# Changing an antibody against a Bacteroidota toxin, residue by residue

The target is a toxin from an unclassified member of the Bacteroidota, or possibly one domain of it: MKLSDHAKFKLEIYNISELKIINTCRMSAAEYFDKLEGSHIKIIEIQKKLFAVVYNKESQLIITVYKTDLKTIKNRQKIKDGFNI

The starting antibody Fv, with heavy and light chains each numbered sequentially: VH: EVQLVESGGGLVQPGGSLRLSCAASGFTLSSYIMSWVRQAPGKGLEWVSLIMSSGLTFYADSVKGRFIISRDNSKNTLYLQMNSLRAEDTAVYYCARFLKSESGMVWGQGTTVTVSS VL: DIQLTQSPSFLSASVGDRVTITCRASQGVHGDLAWYQQKPGKAPKLLIYGATNLHSGVPSRFSGSGSGTEFKLTISSLQPEDFATYYCQQSFHFSPLTFGQGTRLEIK

Backbone model:
């Protein structure tokens, strides 16, 4: 996988190496489709924190990264325009 | 001790140029996201530019093509080259460093730029 | 662009009061939010980073809360030195990074 400039900025803010994000995404990660934005999401854990990795499935480009939590993920799974598998 | 000290501000005519400096101490400047933020008299804060640790640069639309952010790692110093200055560029200019691991910035004292006939 | 709207824009309060300032984002910023204090003629000073974390040296009467689109800065018992202008700032999107318009907190 490669990273957009925006994703690189987010990783620098979070102090996460590019190698760490790529390797963690290759391991077993929960995957979702965000119906509102039309994007693929991987949920990963780094240092006991959850992150959503927004990526393009065909190009394998990481578009952005943001912090999340279990409550937010569960709430998004409940709504029609939220997350699905 | 982390310190950011801005300098190079002054009075300049419209269309003129000015270079601001920000001397950093207590940390390696090139290891952090560095930013310029400005504040016009009596107004709020406006982001101007940033440079990532990689050297990638980004600009607010209001300054694109006129301002150039750069750094000299051997002097541990950040720069803002301001060209084609306009009256609306009149502000205090702050150098700021992003934290590691979290959103937030620590600020220098600022340097004043006045663009006036 | 992500617009940050602070409310109120102006607040008059007494020493000892509990004060809450709200920052609302035009879209979710997922906790990538900071709060700054600025006194007249001085640089902004970091209060809260990552929406909820107190920066080193900031008094414990300051706290940050919220996530997503709505964030609050709370001062539990206002002190004379707390009269200042307060700004929120998002770093979810970096081009541009954006600030709230500010909340001016005055005596009475």
């Amino acid at each position: 996988m490669k990273l957009s400039d925006h994703a690189k900025f987010k990783l620098e803010i979070y102090n996460i190496s590019e190698l760490k994000i790529i390797n963690t995404c290759r391991m077993s990660a929960a995957e979702y489709f965000d119906k509102l934005e039309g994007s693929h999401i991987k949920i990963i854990e780094i240092q006991k924190k959850l992150f959503a990795v927004v990526y393009n499935k065909e190009s394998q480009l990481i578009i952005t990264v943001y912090k999340t939590d279990l409550k937010t993920i569960k709430n998004r799974q409940k709504i029609k325009d939220g997350f699905n598998i | 001790e982390v310190q950011l000290v801005e300098s190079g501000g002054g009075l300049v005519q419209p269309g003129g140029s000015l270079r601001l400096s920000c001397a950093a101490s207590g940390f390696t400047l090139s290891s952090y996201i560095m930013s310029w933020v400005r504040q016009a008299p009596g107004k709020g804060l406006e982001w101007v530019s940033l440079i990532m640790s990689s050297g990638l640069t980004f600009y607010a639309d209001s300054v694109k093509g006129r301002f150039i952010i750069s750094r000299d790692n051997s002097k541990n110093t950040l720069y803002l080259q301001m060209n084609s200055l306009r009256a609306e560029d009149t502000a205090v200019y702050y150098c700021a460093r992003f934290l590691k691991s979290e959103s937030g910035m620590v600020w220098g004292q600022g340097t004043t730029v006045t663009v006036s006939s | 662009d992500i617009q940050l709207t602070q409310s109120p824009s102006f607040l008059s309060a007494s020493v000892g009061d509990r004060v809450t300032i709200t920052c609302r984002a035009s879209q979710g910023v997922h906790g990538d939010l900071a709060w700054y204090q600025q006194k007249p003629g001085k640089a902004p000073k970091l209060l809260i980073y990552g929406a909820t974390n107190l920066h080193s040296g900031v008094p414990s009467r300051f706290s940050g809360s919220g996530s997503g689109t709505e964030f609050k800065l709370t001062i539990s018992s206002l002190q004379p030195e707390d009269f200042a202008t307060y700004y929120c700032q998002q770093s979810f999107h970096f081009s541009p990074l954006t600030f709230g318009q500010g909340t001016r907190l005055e005596i009475k």

All structures and effects described here are computed predictions, not measurements, and real binding may differ.

1. What does tryptophan do in place of light His30? It ranks far worse than the starting design, our first reference. The histidine, in CDR-L1, rests against Tyr66 on a strand of the target, whereas the tryptophan candidate cannot be placed reliably on the toxin. The larger double ring may not fit there.

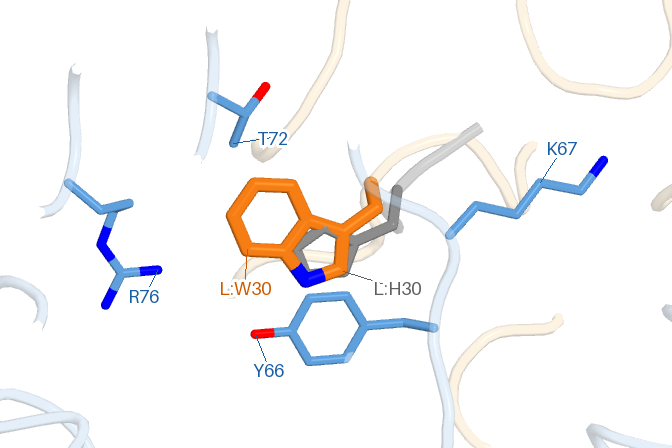
Tryptophan (orange) in place of light His30 (gray), with target Tyr66, Lys67, Thr72 and Arg76 in blue. These views use one predicted model apiece and draw its polar contacts as dashes; only those that persist from model to model count as bonds in the text.

2. How does isoleucine fare in place of heavy Ser101, in CDR-H3? Predicted binding is about the same. Both residues hydrogen-bond to target Ile13 backbone to backbone, which needs no particular side chain. Nearby, heavy Lys100 gains contact with target Asn15, while heavy Ile33 and the backbone of heavy Glu102 let go of target Ile13. The serine stays.

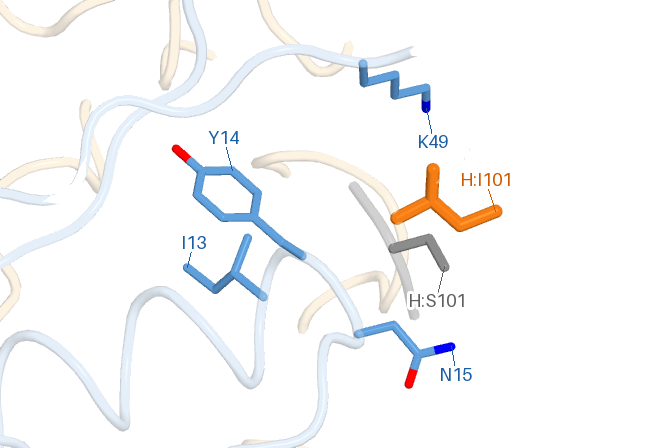
Isoleucine in place of heavy Ser101, near target Ile13, Tyr14 and Asn15.

3. What about arginine in place of heavy Ser53, in CDR-H2? It ranks level with the reference and is not kept. Arginine preserves serine's backbone hydrogen bond to target Glu12, forms a salt bridge with that residue and hydrogen-bonds to target Asn15. Heavy Met52 and Ser54 also engage the glutamate. The cost of immobilizing and desolvating a long, charged side chain may cancel these gains.

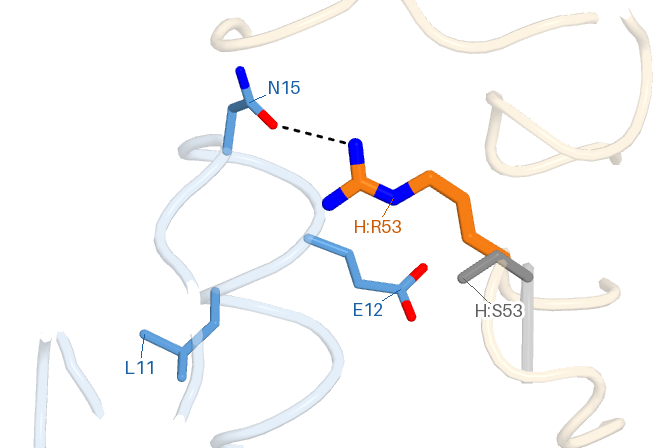
Arginine in place of heavy Ser53, with target Leu11, Glu12 and Asn15.

4. Does methionine in place of heavy Ser101 matter? Predicted binding hardly moves, so the reference stands. The backbone bond to target Ile13 remains, joined by contact with target Asn15 and a backbone hydrogen bond to target Lys67. Added contacts alone do not seem to be enough here.

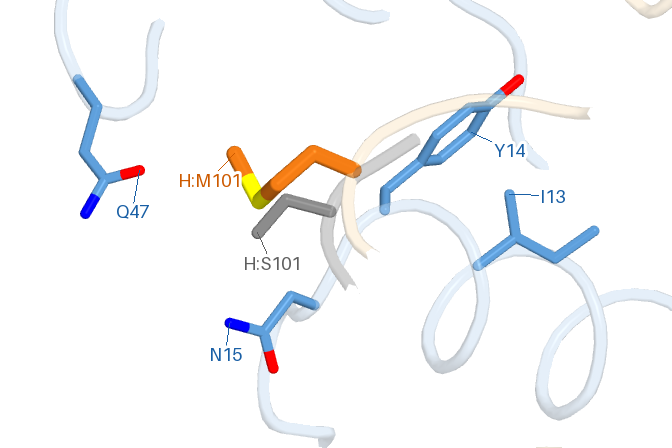
Methionine in place of heavy Ser101, near target Ile13, Tyr14, Asn15 and Gln47.

5. What follows from glycine in place of light Asp32? The candidate is a poorer predicted binder, and its position on the toxin is uncertain. This CDR-L1 aspartate forms a salt bridge with Lys10 and a hydrogen bond with Tyr14, both on the target's helix. Glycine has no side chain to supply either, which probably removes a polar anchor.

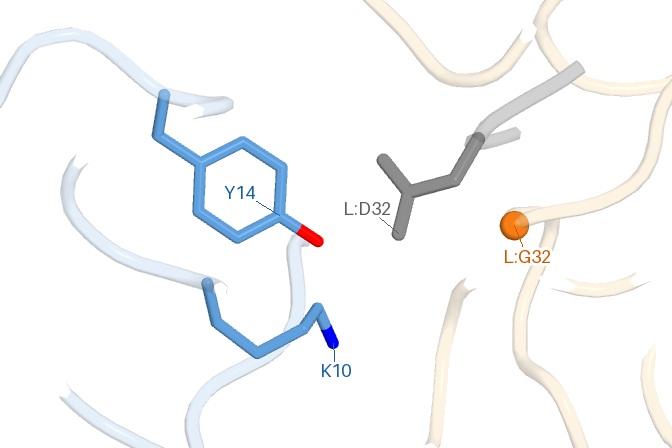
Glycine in place of light Asp32, with target Lys10 and Tyr14.

6. And valine in place of heavy Ser101? The ranking is essentially unchanged, and serine remains. Like isoleucine, valine keeps the backbone bond to target Ile13, while heavy Ile33 and Glu102 lose their links to that residue. Both side chains branch close to the backbone and may nudge the loop in the same way.

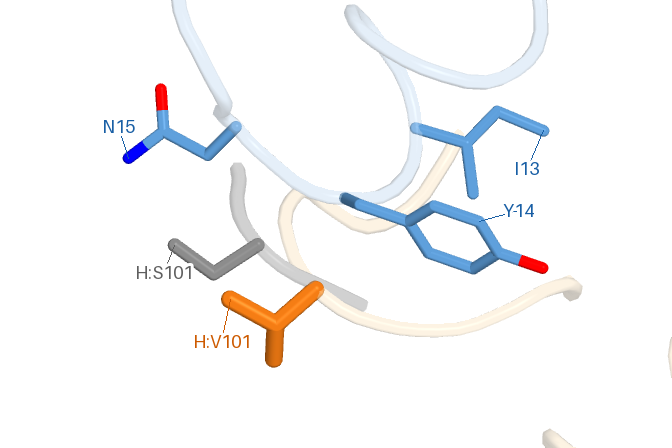
Valine in place of heavy Ser101, near target Ile13, Tyr14 and Asn15.

7. What happens with glycine in place of heavy Ser101? Predicted binding is stronger, and this candidate becomes the reference. Glycine retains the bond to target Ile13 and adds a backbone hydrogen bond to target Lys67. Methionine makes that bond too without benefit, so it is unlikely to be the whole explanation. Having no side chain may let the loop settle against the helix with less strain.

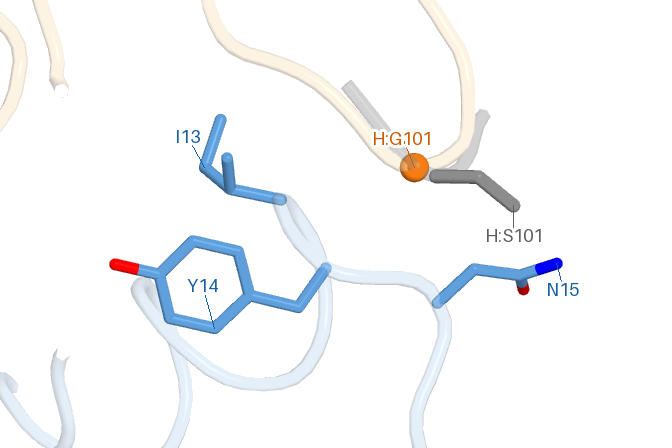
Glycine in place of heavy Ser101, near target Ile13, Tyr14 and Asn15.

8. How does phenylalanine do in place of light Ser91, in CDR-L3? It ranks better and is carried forward with heavy Gly101. The serine touches target Phe9, while the new ring lies against target Ile13, which heavy Ile33 no longer contacts. A broad nonpolar ring plausibly covers this hydrophobic part of the helix more fully than a small hydroxyl side chain can.

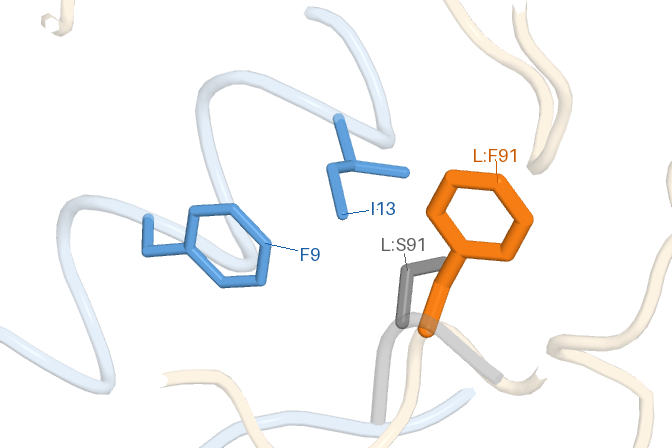
Phenylalanine in place of light Ser91, with target Phe9 and Ile13.

9. What is the effect of leucine in place of heavy Met52? The change is predicted to impair binding. This CDR-H2 methionine lies across target Lys8 and Phe9, but leucine meets only Phe9. Although similarly hydrophobic, it is shorter and branched, and apparently cannot span both.

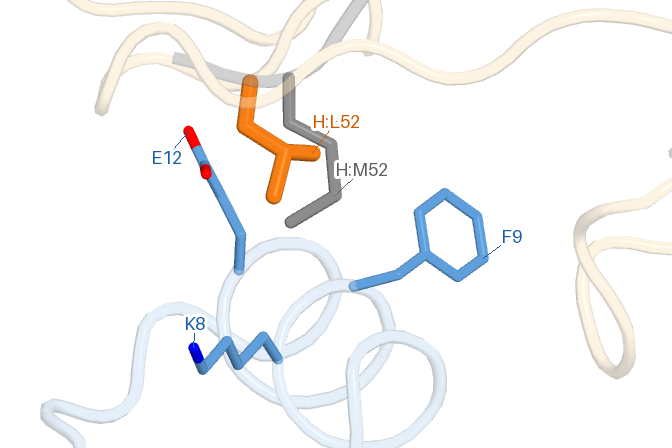
Leucine in place of heavy Met52, with target Lys8, Phe9 and Glu12.

10. How does phenylalanine compare in place of heavy Met52? It also ranks worse than the reference. The ring keeps contact with target Lys8 and Phe9 and reaches Glu12 too, so lost contacts do not explain the result. Taken with leucine, it suggests that methionine's slim, flexible chain follows this surface better than a branched or rigid one.

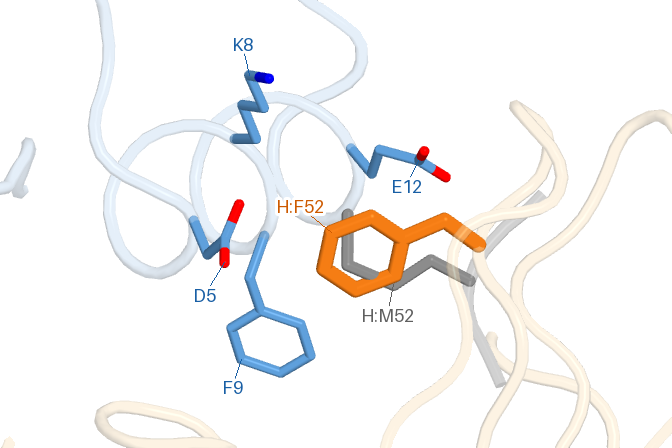
Phenylalanine in place of heavy Met52, with target Asp5, Lys8, Phe9 and Glu12.

11. What comes of aspartate in place of heavy Glu102, in CDR-H3? It gives a better predicted binder, which takes over as the reference. Either acid makes a backbone bond to target Ile13 and a salt bridge with target Lys67, so the contacts do not account for the gain. Being one carbon shorter, aspartate may give up less freedom to hold the same charge pair.

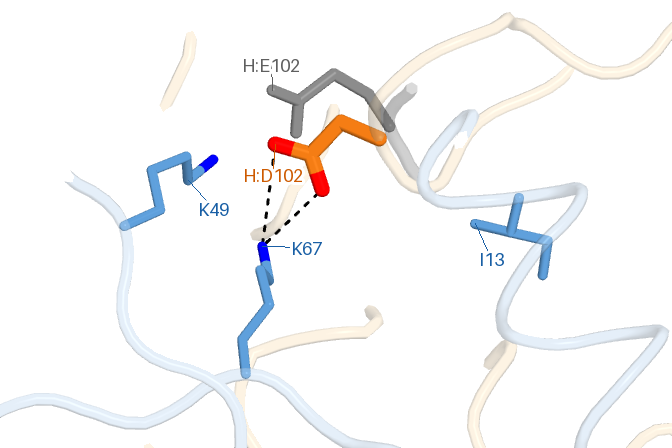
Aspartate in place of heavy Glu102, with target Ile13, Lys49 and Lys67.

12. Next door, what does leucine do in place of heavy Ser103? Predicted binding is much weaker. Serine only grazes target Ile13, whereas leucine presses against both Ile13 and Tyr14. Meanwhile, heavy Asp102 loses its salt bridge to target Lys67, light Asp32 its packing against target Tyr14, and light Phe91 its contact with target Ile13. The extra bulk seems to displace more useful neighbors.

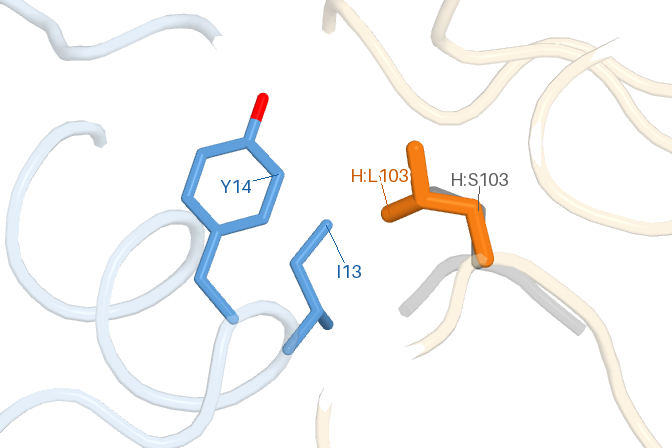
Leucine in place of heavy Ser103, with target Ile13 and Tyr14.

13. What about tyrosine in place of light Asp32? The candidate ranks far below the reference, with no dependable binding arrangement. Tyrosine cannot reproduce the aspartate's salt bridge to target Lys10, and its ring may crowd target Tyr14. Since glycine also fares worse, a compact, negatively charged side chain appears to be what suits this spot.

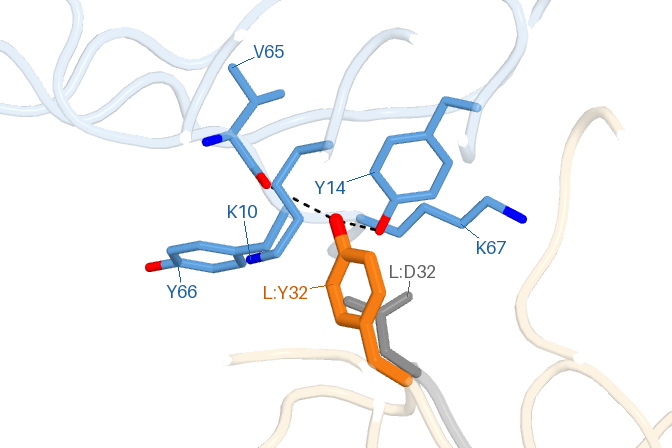
Tyrosine in place of light Asp32, with target Lys10, Tyr14, Tyr66 and Lys67.

14. How does leucine fare in place of light His30? It is a poorer predicted binder, so histidine stays. Both touch target Tyr66, leaving no clear cause in the contacts. Considering the tryptophan result as well, a small, flat, polar ring may match the tyrosine better than a branched hydrocarbon or a larger ring does.

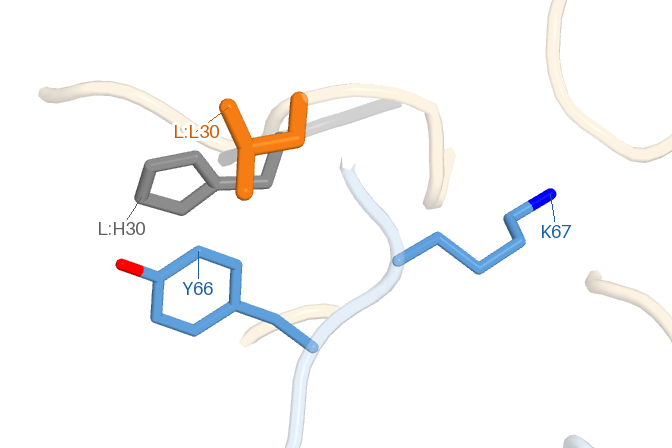
Leucine in place of light His30, with target Tyr66 and Lys67.

15. What happens with lysine in place of heavy Phe98, in CDR-H3? The change is predicted to impair binding severely. Phenylalanine sits against target Phe9 and Ile13. Lysine still touches Ile13 and hydrogen-bonds to its backbone, but loses Phe9. New contacts from heavy Met52 to target Glu12 and light Leu97 to target Phe9 do not compensate, probably because a charge is costly to bury in this hydrophobic patch.

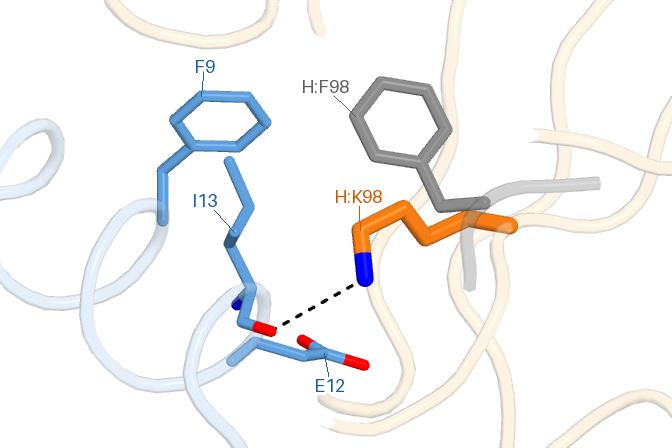
Lysine in place of heavy Phe98, with target Phe9, Glu12 and Ile13.

16. What does tyrosine do in place of heavy Ile33, in CDR-H1? It ranks far worse, and the modelled complex becomes unreliable. Isoleucine nestles against target Phe9 and Glu12, and a longer, rigid ring may have no room so close to the helix.

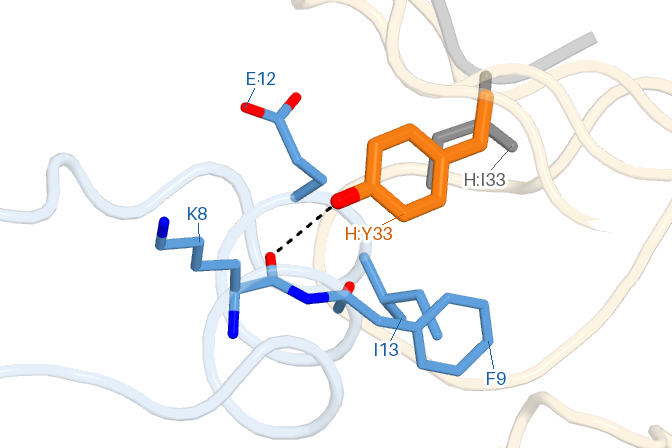
Tyrosine in place of heavy Ile33, with target Lys8, Phe9, Glu12 and Ile13.

The best design overall is candidate 11, which combines heavy Gly101, heavy Asp102 and light Phe91. It ranks far better than the start, although its predicted interface is only moderately confident.

Its sequence is: VH: EVQLVESGGGLVQPGGSLRLSCAASGFTLSSYIMSWVRQAPGKGLEWVSLIMSSGLTFYADSVKGRFIISRDNSKNTLYLQMNSLRAEDTAVYYCARFLKGDSGMVWGQGTTVTVSS VL: DIQLTQSPSFLSASVGDRVTITCRASQGVHGDLAWYQQKPGKAPKLLIYGATNLHSGVPSRFSGSGSGTEFKLTISSLQPEDFATYYCQQFFHFSPLTFGQGTRLEIK

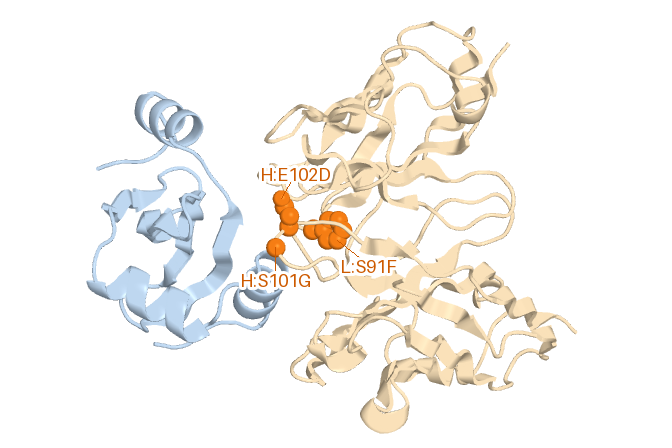
The final complex, with the target in pale blue, the antibody in pale orange and the side chains that differ from the start as orange spheres.

So what does this toxin want from a binder? The predictions favor close-fitting hydrophobic cover for target Phe9 and Ile13: phenylalanines at heavy 98 and light 91, isoleucine at heavy 33, and a flexible methionine at heavy 52 that also reaches target Lys8. Heavy Phe58 and light Phe92 and Phe94 extend the cover to target Asp5, His6 and Tyr66, though these binder positions are untested.

Around that core, the predictions favor short acids facing the target's lysines, with light Asp32 at Lys10 and Tyr14, and heavy Asp102 at Lys67. They prefer histidine at light 30 beside target Tyr66, and serine at heavy 53 is sufficient for target Glu12. CDR-H3 grips target Ile13 through its backbone and does best with small residues, glycine at heavy 101 and serine at heavy 103.

The changes to avoid, by these predictions, are extra bulk at heavy 33, heavy 103 or light 30, a positive charge at heavy 98, and loss of the acid at light 32. Leucine at light 30, and leucine or phenylalanine at heavy 52, are also disfavored. Throughout, fit appears to matter more than simply adding contacts.